User: Which surface of the flagellar protein FliT from Clostridium does this 76-residue minibinder cover?

Target: MDLKTYLEEFRDITLDTIDAFKKEEYELGDKLLDKRRKTIGRIEEIEYTIEEFRALDGEFQLRDLNKELEYTIEKERQKIRKELDEINLRRNTNNGYNTQNKSVIFSRKI

Starting binder: MMETEKLLEAIEKLQELMEKYEGGEIDYEEFDREAKELINSLSNPRYRKILRFLLYSFKANYIEKRTKLVKLLYNQ

Computed backbone of the complex, before any changes:
Amino acid sequence: MDLKTYLEEFRDITLDTIDAFKKEEYELGDKLLDKRRKTIGRIEEIEYTIEEFRALDGEFQLRDLNKELEYTIEKERQKIRKELDEINLRRNTNNGYNTQNKSVIFSRKI
Amino acid sequence: MMETEKLLEAIEKLQELMEKYEGGEIDYEEFDREAKELINSLSNPRYRKILRFLLYSFKANYIEKRTKLVKLLYNQ
């Protein structure tokens, strides 16, 4: 299988992954990321020139699609962060006040 | 233990798994297996969904971004 075929597959998997995240279908999204990871591995075993790669990236808009995936994930992360902050606030109210310590728990980029 | 405390504890454990993976203590297969066991240990469907999202986010933003292919996409 050639580079163009694998990069087209990568494009299609990435589109499906974006759609799954937007629909909050995270179990499907995880399966799609597994396919994406395997496709990346196959591509990295192929010899190709930088010029060949950049032409195909331009044709399939792979950089832009990958940025859209990042943006989609970041948008969902903000929603999840808000939900976790709300859960943490209710816990602190029930168990006494110490929101500073719990905020540190979530400081890791996740 | 309260259900919310189970969620927050699970998030802390997931963060520990991520750190072990980042530090090379465990490989991808072990990380993924342990993360999914952690998700499945939660009885609340919404809390499982939150952890699944956190797992996705780490895979897409940390693991895959460090591959040669994804680095090449961003290095024009």

Advisor: It spans several FliT helices, where hydrophobic patches lie among charged side chains, and reaches the C-terminal tail. All structures and binding effects described here are predictions, not measurements.

User: Binder R46, in helix 3, forms a salt bridge with FliT's E83. What happens to binding if we go with R46K?

Advisor: Predicted binding is roughly unchanged. Lysine keeps the charge but only grazes target E83, suggesting that the bridge contributes little. The starting design remains the current lead.

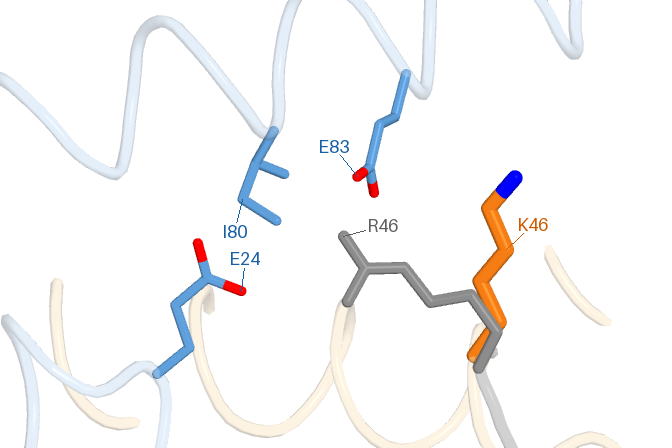
R46K near target E24, I80 and E83, with the old side chain gray, the new one orange and target residues blue. The close-ups each come from a single predicted structure, whose polar contacts are dashed; the discussion ignores those that don't recur across predictions.

User: Suppose we introduce M18F and N61P together?

Advisor: In helix 1, M18 rests against FliT's R108 and I110, while N61 in helix 3 brushes its E70, I73 and R77. Predicted binding decreases. Phenylalanine finds no lasting contact, and the salt bridges from binder E64 and K65 disappear. Proline may distort helix 3, though either mutation could be responsible.

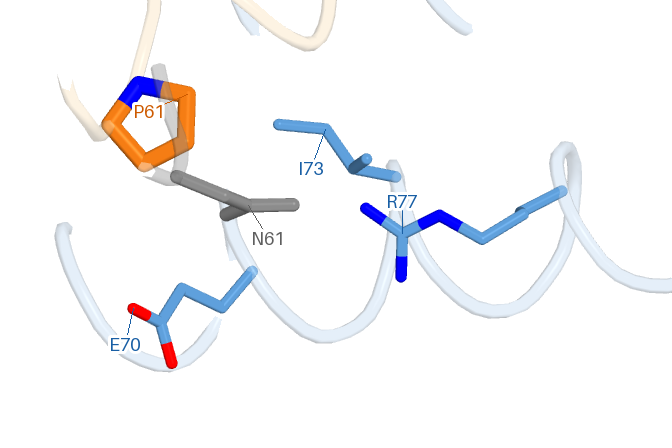
N61P beside target E70, I73 and R77.

User: Would a variant with K68F and L73R, both in helix 4, lose its grip?

Advisor: K68 touches FliT's E44 and hydrogen-bonds to it through the binder backbone, while L73 nestles among target F10, F53, L62 and N66. Yes, the modelled grip loosens. Phenylalanine reaches a hydrophobic patch including target L7, F10 and I43, while arginine leaves the leucine's site to pair with target E70. Losing the leucine's packing may outweigh those gains, but the trial doesn't separate the mutations.

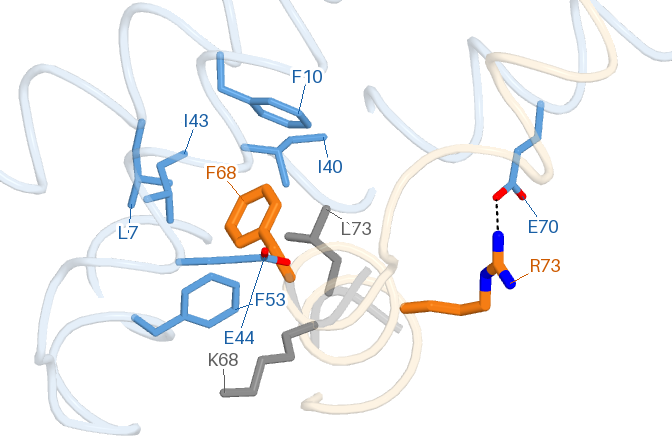
K68F and L73R with target L7, F10, I40, I43, E44, F53 and E70.

User: Back at the arginine that pairs with FliT's E83, is R46S worth pursuing?

Advisor: Not for binding, which is predicted to stay about level. Serine has no stable target contact, so both substitutions suggest this bridge is dispensable.

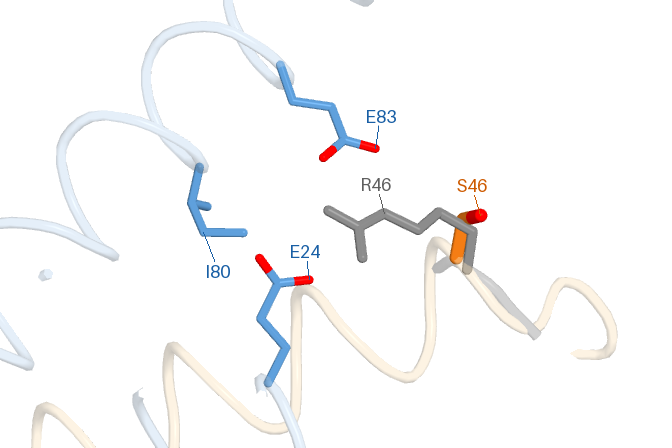
R46S near target E24, I80 and E83.

User: Binder I50, in helix 3, lies against FliT's I80, E83 and L84. What happens with I50V?

Advisor: Very little, according to the prediction. The shorter valine retains only target I80, which may be enough hydrophobic contact here.

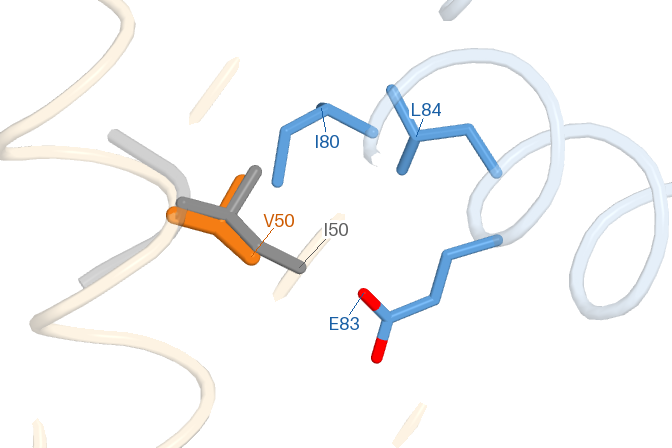
I50V with target I80, E83 and L84.

User: Say we introduce Q15K and T67S. How does binding respond?

Advisor: Q15, in helix 1, hydrogen-bonds to the backbone of FliT's I105 and touches its R108. T67, in the loop before helix 4, meets target I40. Computed binding stays put. Lysine still touches R108 without the hydrogen bond, and serine only skims the target, so neither lost interaction seems essential.

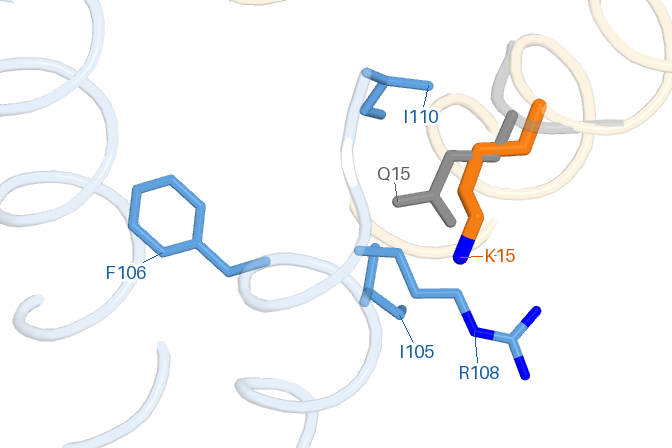
Q15K beside target I105, F106, R108 and I110.

User: E5, in helix 1, touches FliT's R91 and hydrogen-bonds to its N95. Would E5N loosen the grip?

Advisor: No, the expected grip is about the same. Asparagine hardly reaches target R91, suggesting a peripheral position.

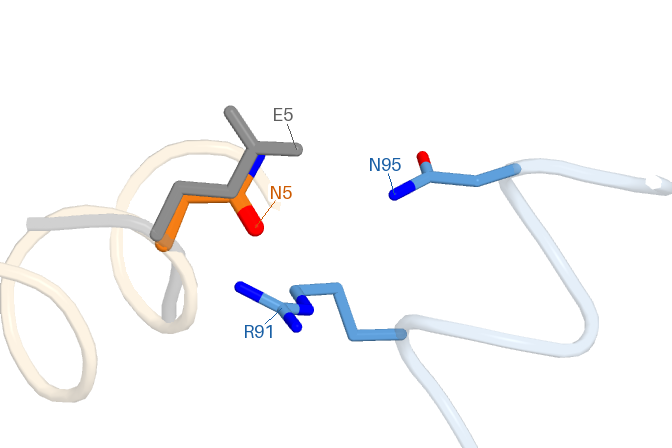
E5N near target R91 and N95.

User: Is K68N worth pursuing, at the contact with FliT's E44?

Advisor: Not for predicted binding, which is essentially unchanged. Asparagine preserves both the packing and the hydrogen bond. That bond uses the binder's backbone, which probably explains why it survives with lysine, phenylalanine or asparagine.

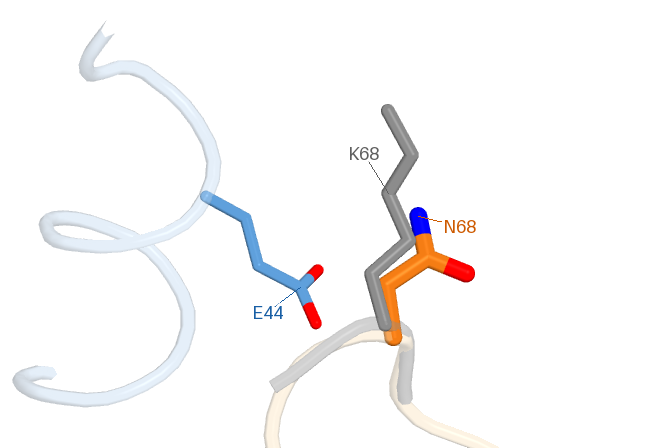
K68N beside target E44.

User: What happens if we go with S57R and T67N?

Advisor: S57, in helix 3, hydrogen-bonds to FliT's R77, and T67 touches its I40. Modelled binding hardly moves. Asparagine keeps the I40 contact. Arginine hydrogen-bonds to the backbone of target R108 and K109 but sits near the positive R77, so gain and repulsion may cancel.

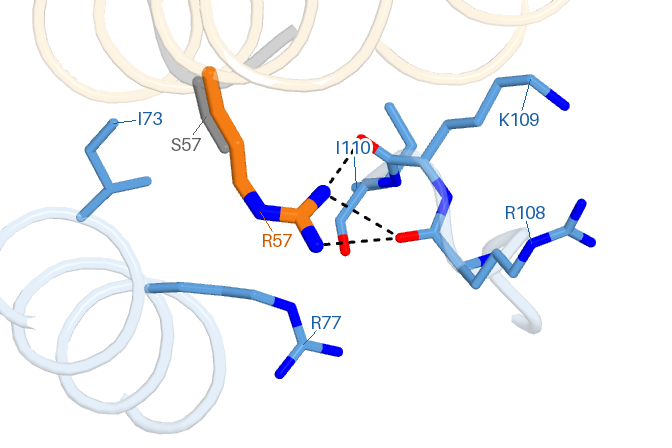
S57R with target I73, R77, R108, K109 and I110.

User: K36, in helix 2, forms a salt bridge with FliT's D30. Suppose we introduce K36A?

Advisor: Predicted binding holds steady. Alanine gives up the bridge, perhaps cheaply because water competes for surface charges.

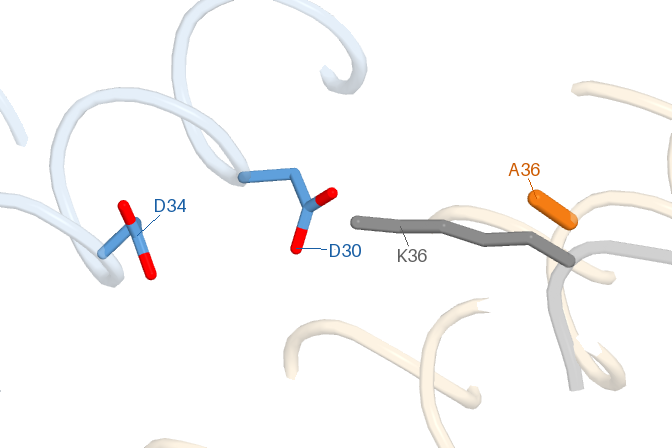
K36A near target D30 and D34.

User: L8, in helix 1, leans on FliT's R91. Would the L8R variant lose its grip?

Advisor: No, its grip is predicted to tighten, and it becomes the current lead. The contacts don't explain why: arginine sits near the like charge of target R91. Elsewhere, binder Y56 gains contact with target T17 and loses its hydrogen bonds to the backbone of target Y26 and D30.

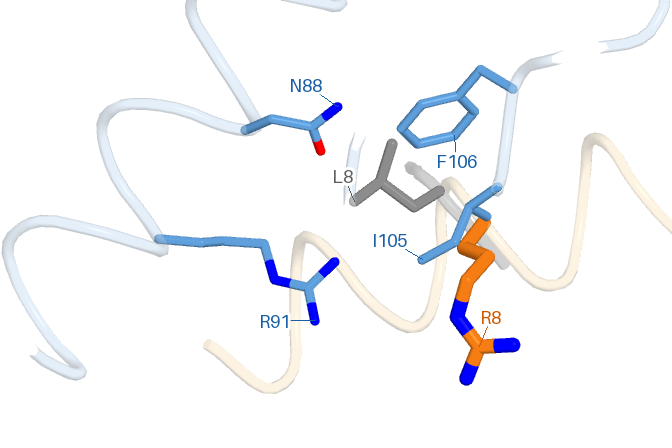
L8R with target N88, R91, I105 and F106.

User: With L8R carried forward, is E12K worth pursuing? That helix 1 glutamate just grazes FliT's I105.

Advisor: Not for binding, as the prediction matches the current lead's. Lysine makes no persistent target contact, which may be why the charge reversal is tolerated.

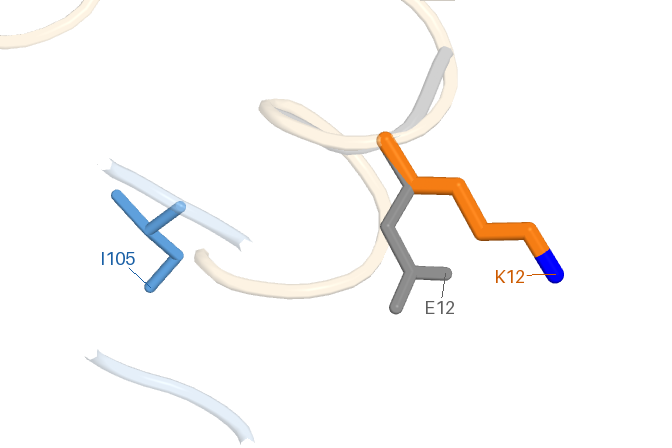
E12K near target I105.

User: K65, in helix 3, lies against FliT's E70 and forms a salt bridge with it. What happens with K65R?

Advisor: Computed binding is roughly unchanged. Arginine keeps the bridge, so either positive side chain seems to serve.

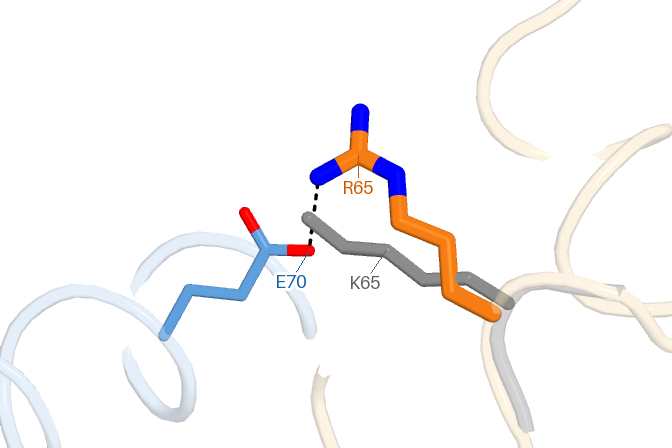
K65R beside target E70.

User: Say we introduce E22G and L72F. What does binding do?

Advisor: E22, in helix 1, pairs with FliT's R108, and L72, in helix 4, touches FliT's F53. Predicted binding decreases sharply. Glycine loses the salt bridge and may destabilize its helix. Phenylalanine contacts target I50 and F53, though its bulk may fit less well. Neither mutation can be blamed alone.

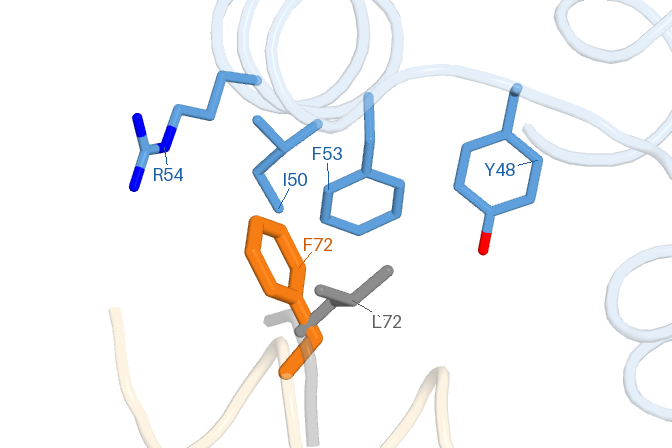
L72F with target Y48, I50, F53 and R54.

User: K49, in helix 3, has a salt bridge to FliT's E24 and touches its Y26. Would K49H loosen the grip?

Advisor: No, the modelled grip stays about the same. Histidine rests against both residues, which may make up for the missing bridge.

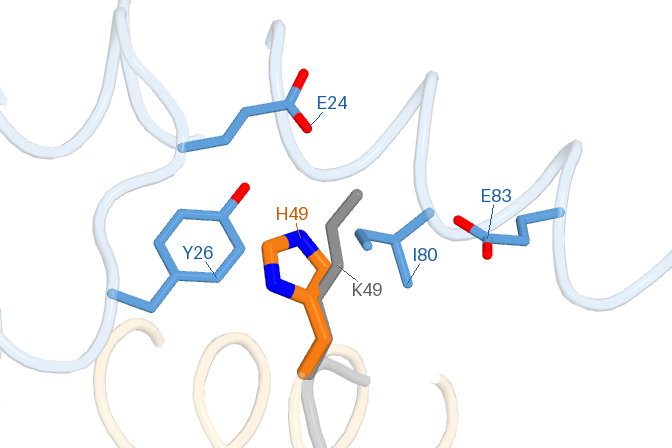
K49H near target E24, Y26, I80 and E83.

User: Is a variant with Y56A and N61D, both in helix 3, worth pursuing?

Advisor: In the current lead, Y56 lies against FliT's T17, F21, G29 and L33, while N61 only brushes its E70, I73 and R77. Yes, this variant is predicted to bind far better and becomes the current lead. Alanine touches target F21 and D30, and aspartate forms a salt bridge with target R77. Binder K59 gains packing against target D30, and binder E64 against target L33 and R37. Removing the large ring may let the helix settle while the new charge anchors it, but their separate contributions are unknown.

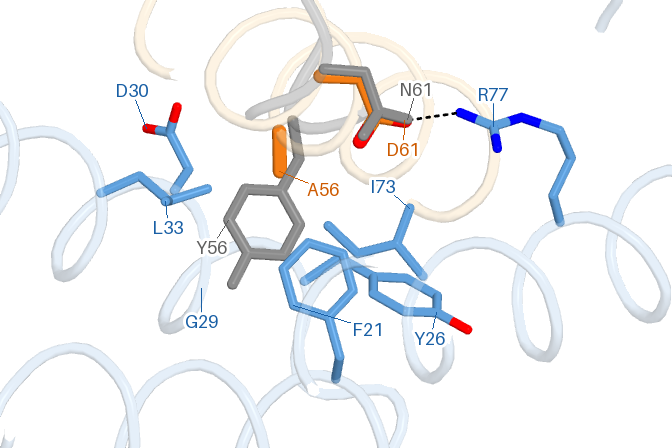
Y56A and N61D with target F21, Y26, G29, D30, L33, I73 and R77.

User: What happens if we add K36I and L69A to that design?

Advisor: K36 now pairs with FliT's D30 and D34, and L69, in helix 4, sits among target F10, I40, I43 and F53. Predicted binding gets weaker, so neither mutation is kept. Isoleucine loses both bridges. Alanine retains the backbone hydrogen bond to target E44 but, of the hydrophobic patch, reaches only F53. Since K36A is tolerated in the starting design, the lost leucine is the likelier cause, though it isn't tested alone.

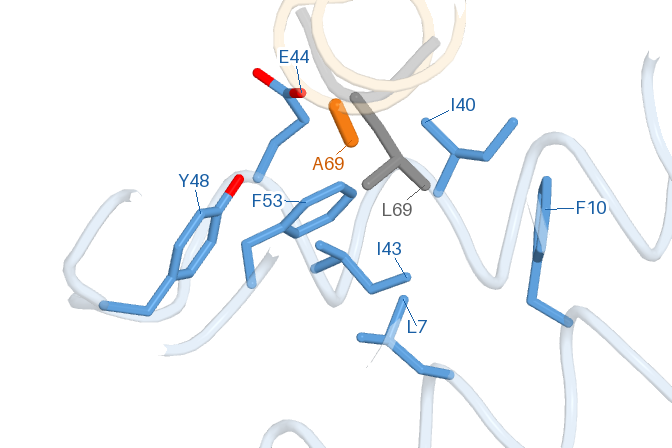
L69A with target L7, F10, I40, I43, E44, Y48 and F53.

User: Which design comes out best overall?

Advisor: The one carrying L8R, Y56A and N61D. It is predicted to bind far better than the start, with a confidently modelled interface.

Final binder: MMETEKLREAIEKLQELMEKYEGGEIDYEEFDREAKELINSLSNPRYRKILRFLLASFKADYIEKRTKLVKLLYNQ

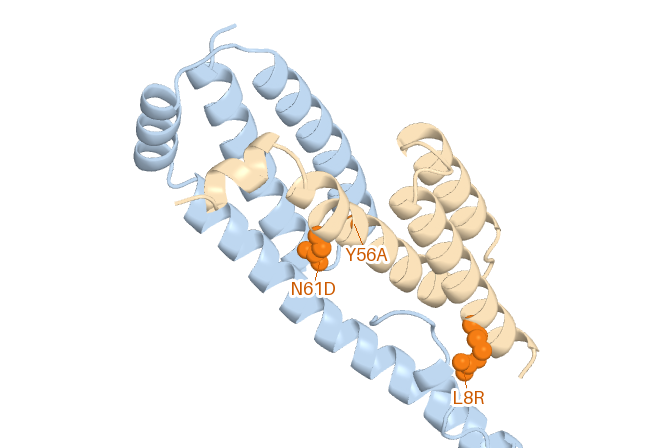
The final complex, with FliT pale blue, the binder pale orange and side chains that differ from the start as orange spheres.

User: What does this target want from a binder?

Advisor: The predictions favor hydrophobic side chains at two sites. Binder L69, L72 and L73 cover the patch around FliT's F10 and F53. Binder I50, where valine also serves, and binder F53, which is never varied, cover the surface around FliT's I80.

They also favor a small residue at binder position 56 together with an acidic one at 61, facing target R77, and arginine at 8, which touches target F106 in the final model. The best design keeps an acid at 22 opposite target R108 and a positive charge at 65 opposite target E70. Binder positions 5, 12, 36, 46, 49 and 68 each tolerate the single substitutions tried.

The cautions all come from paired mutations: avoid shrinking binder L69, enlarging L72 or putting a charge at 73, and be wary of proline or glycine within the contacting helices.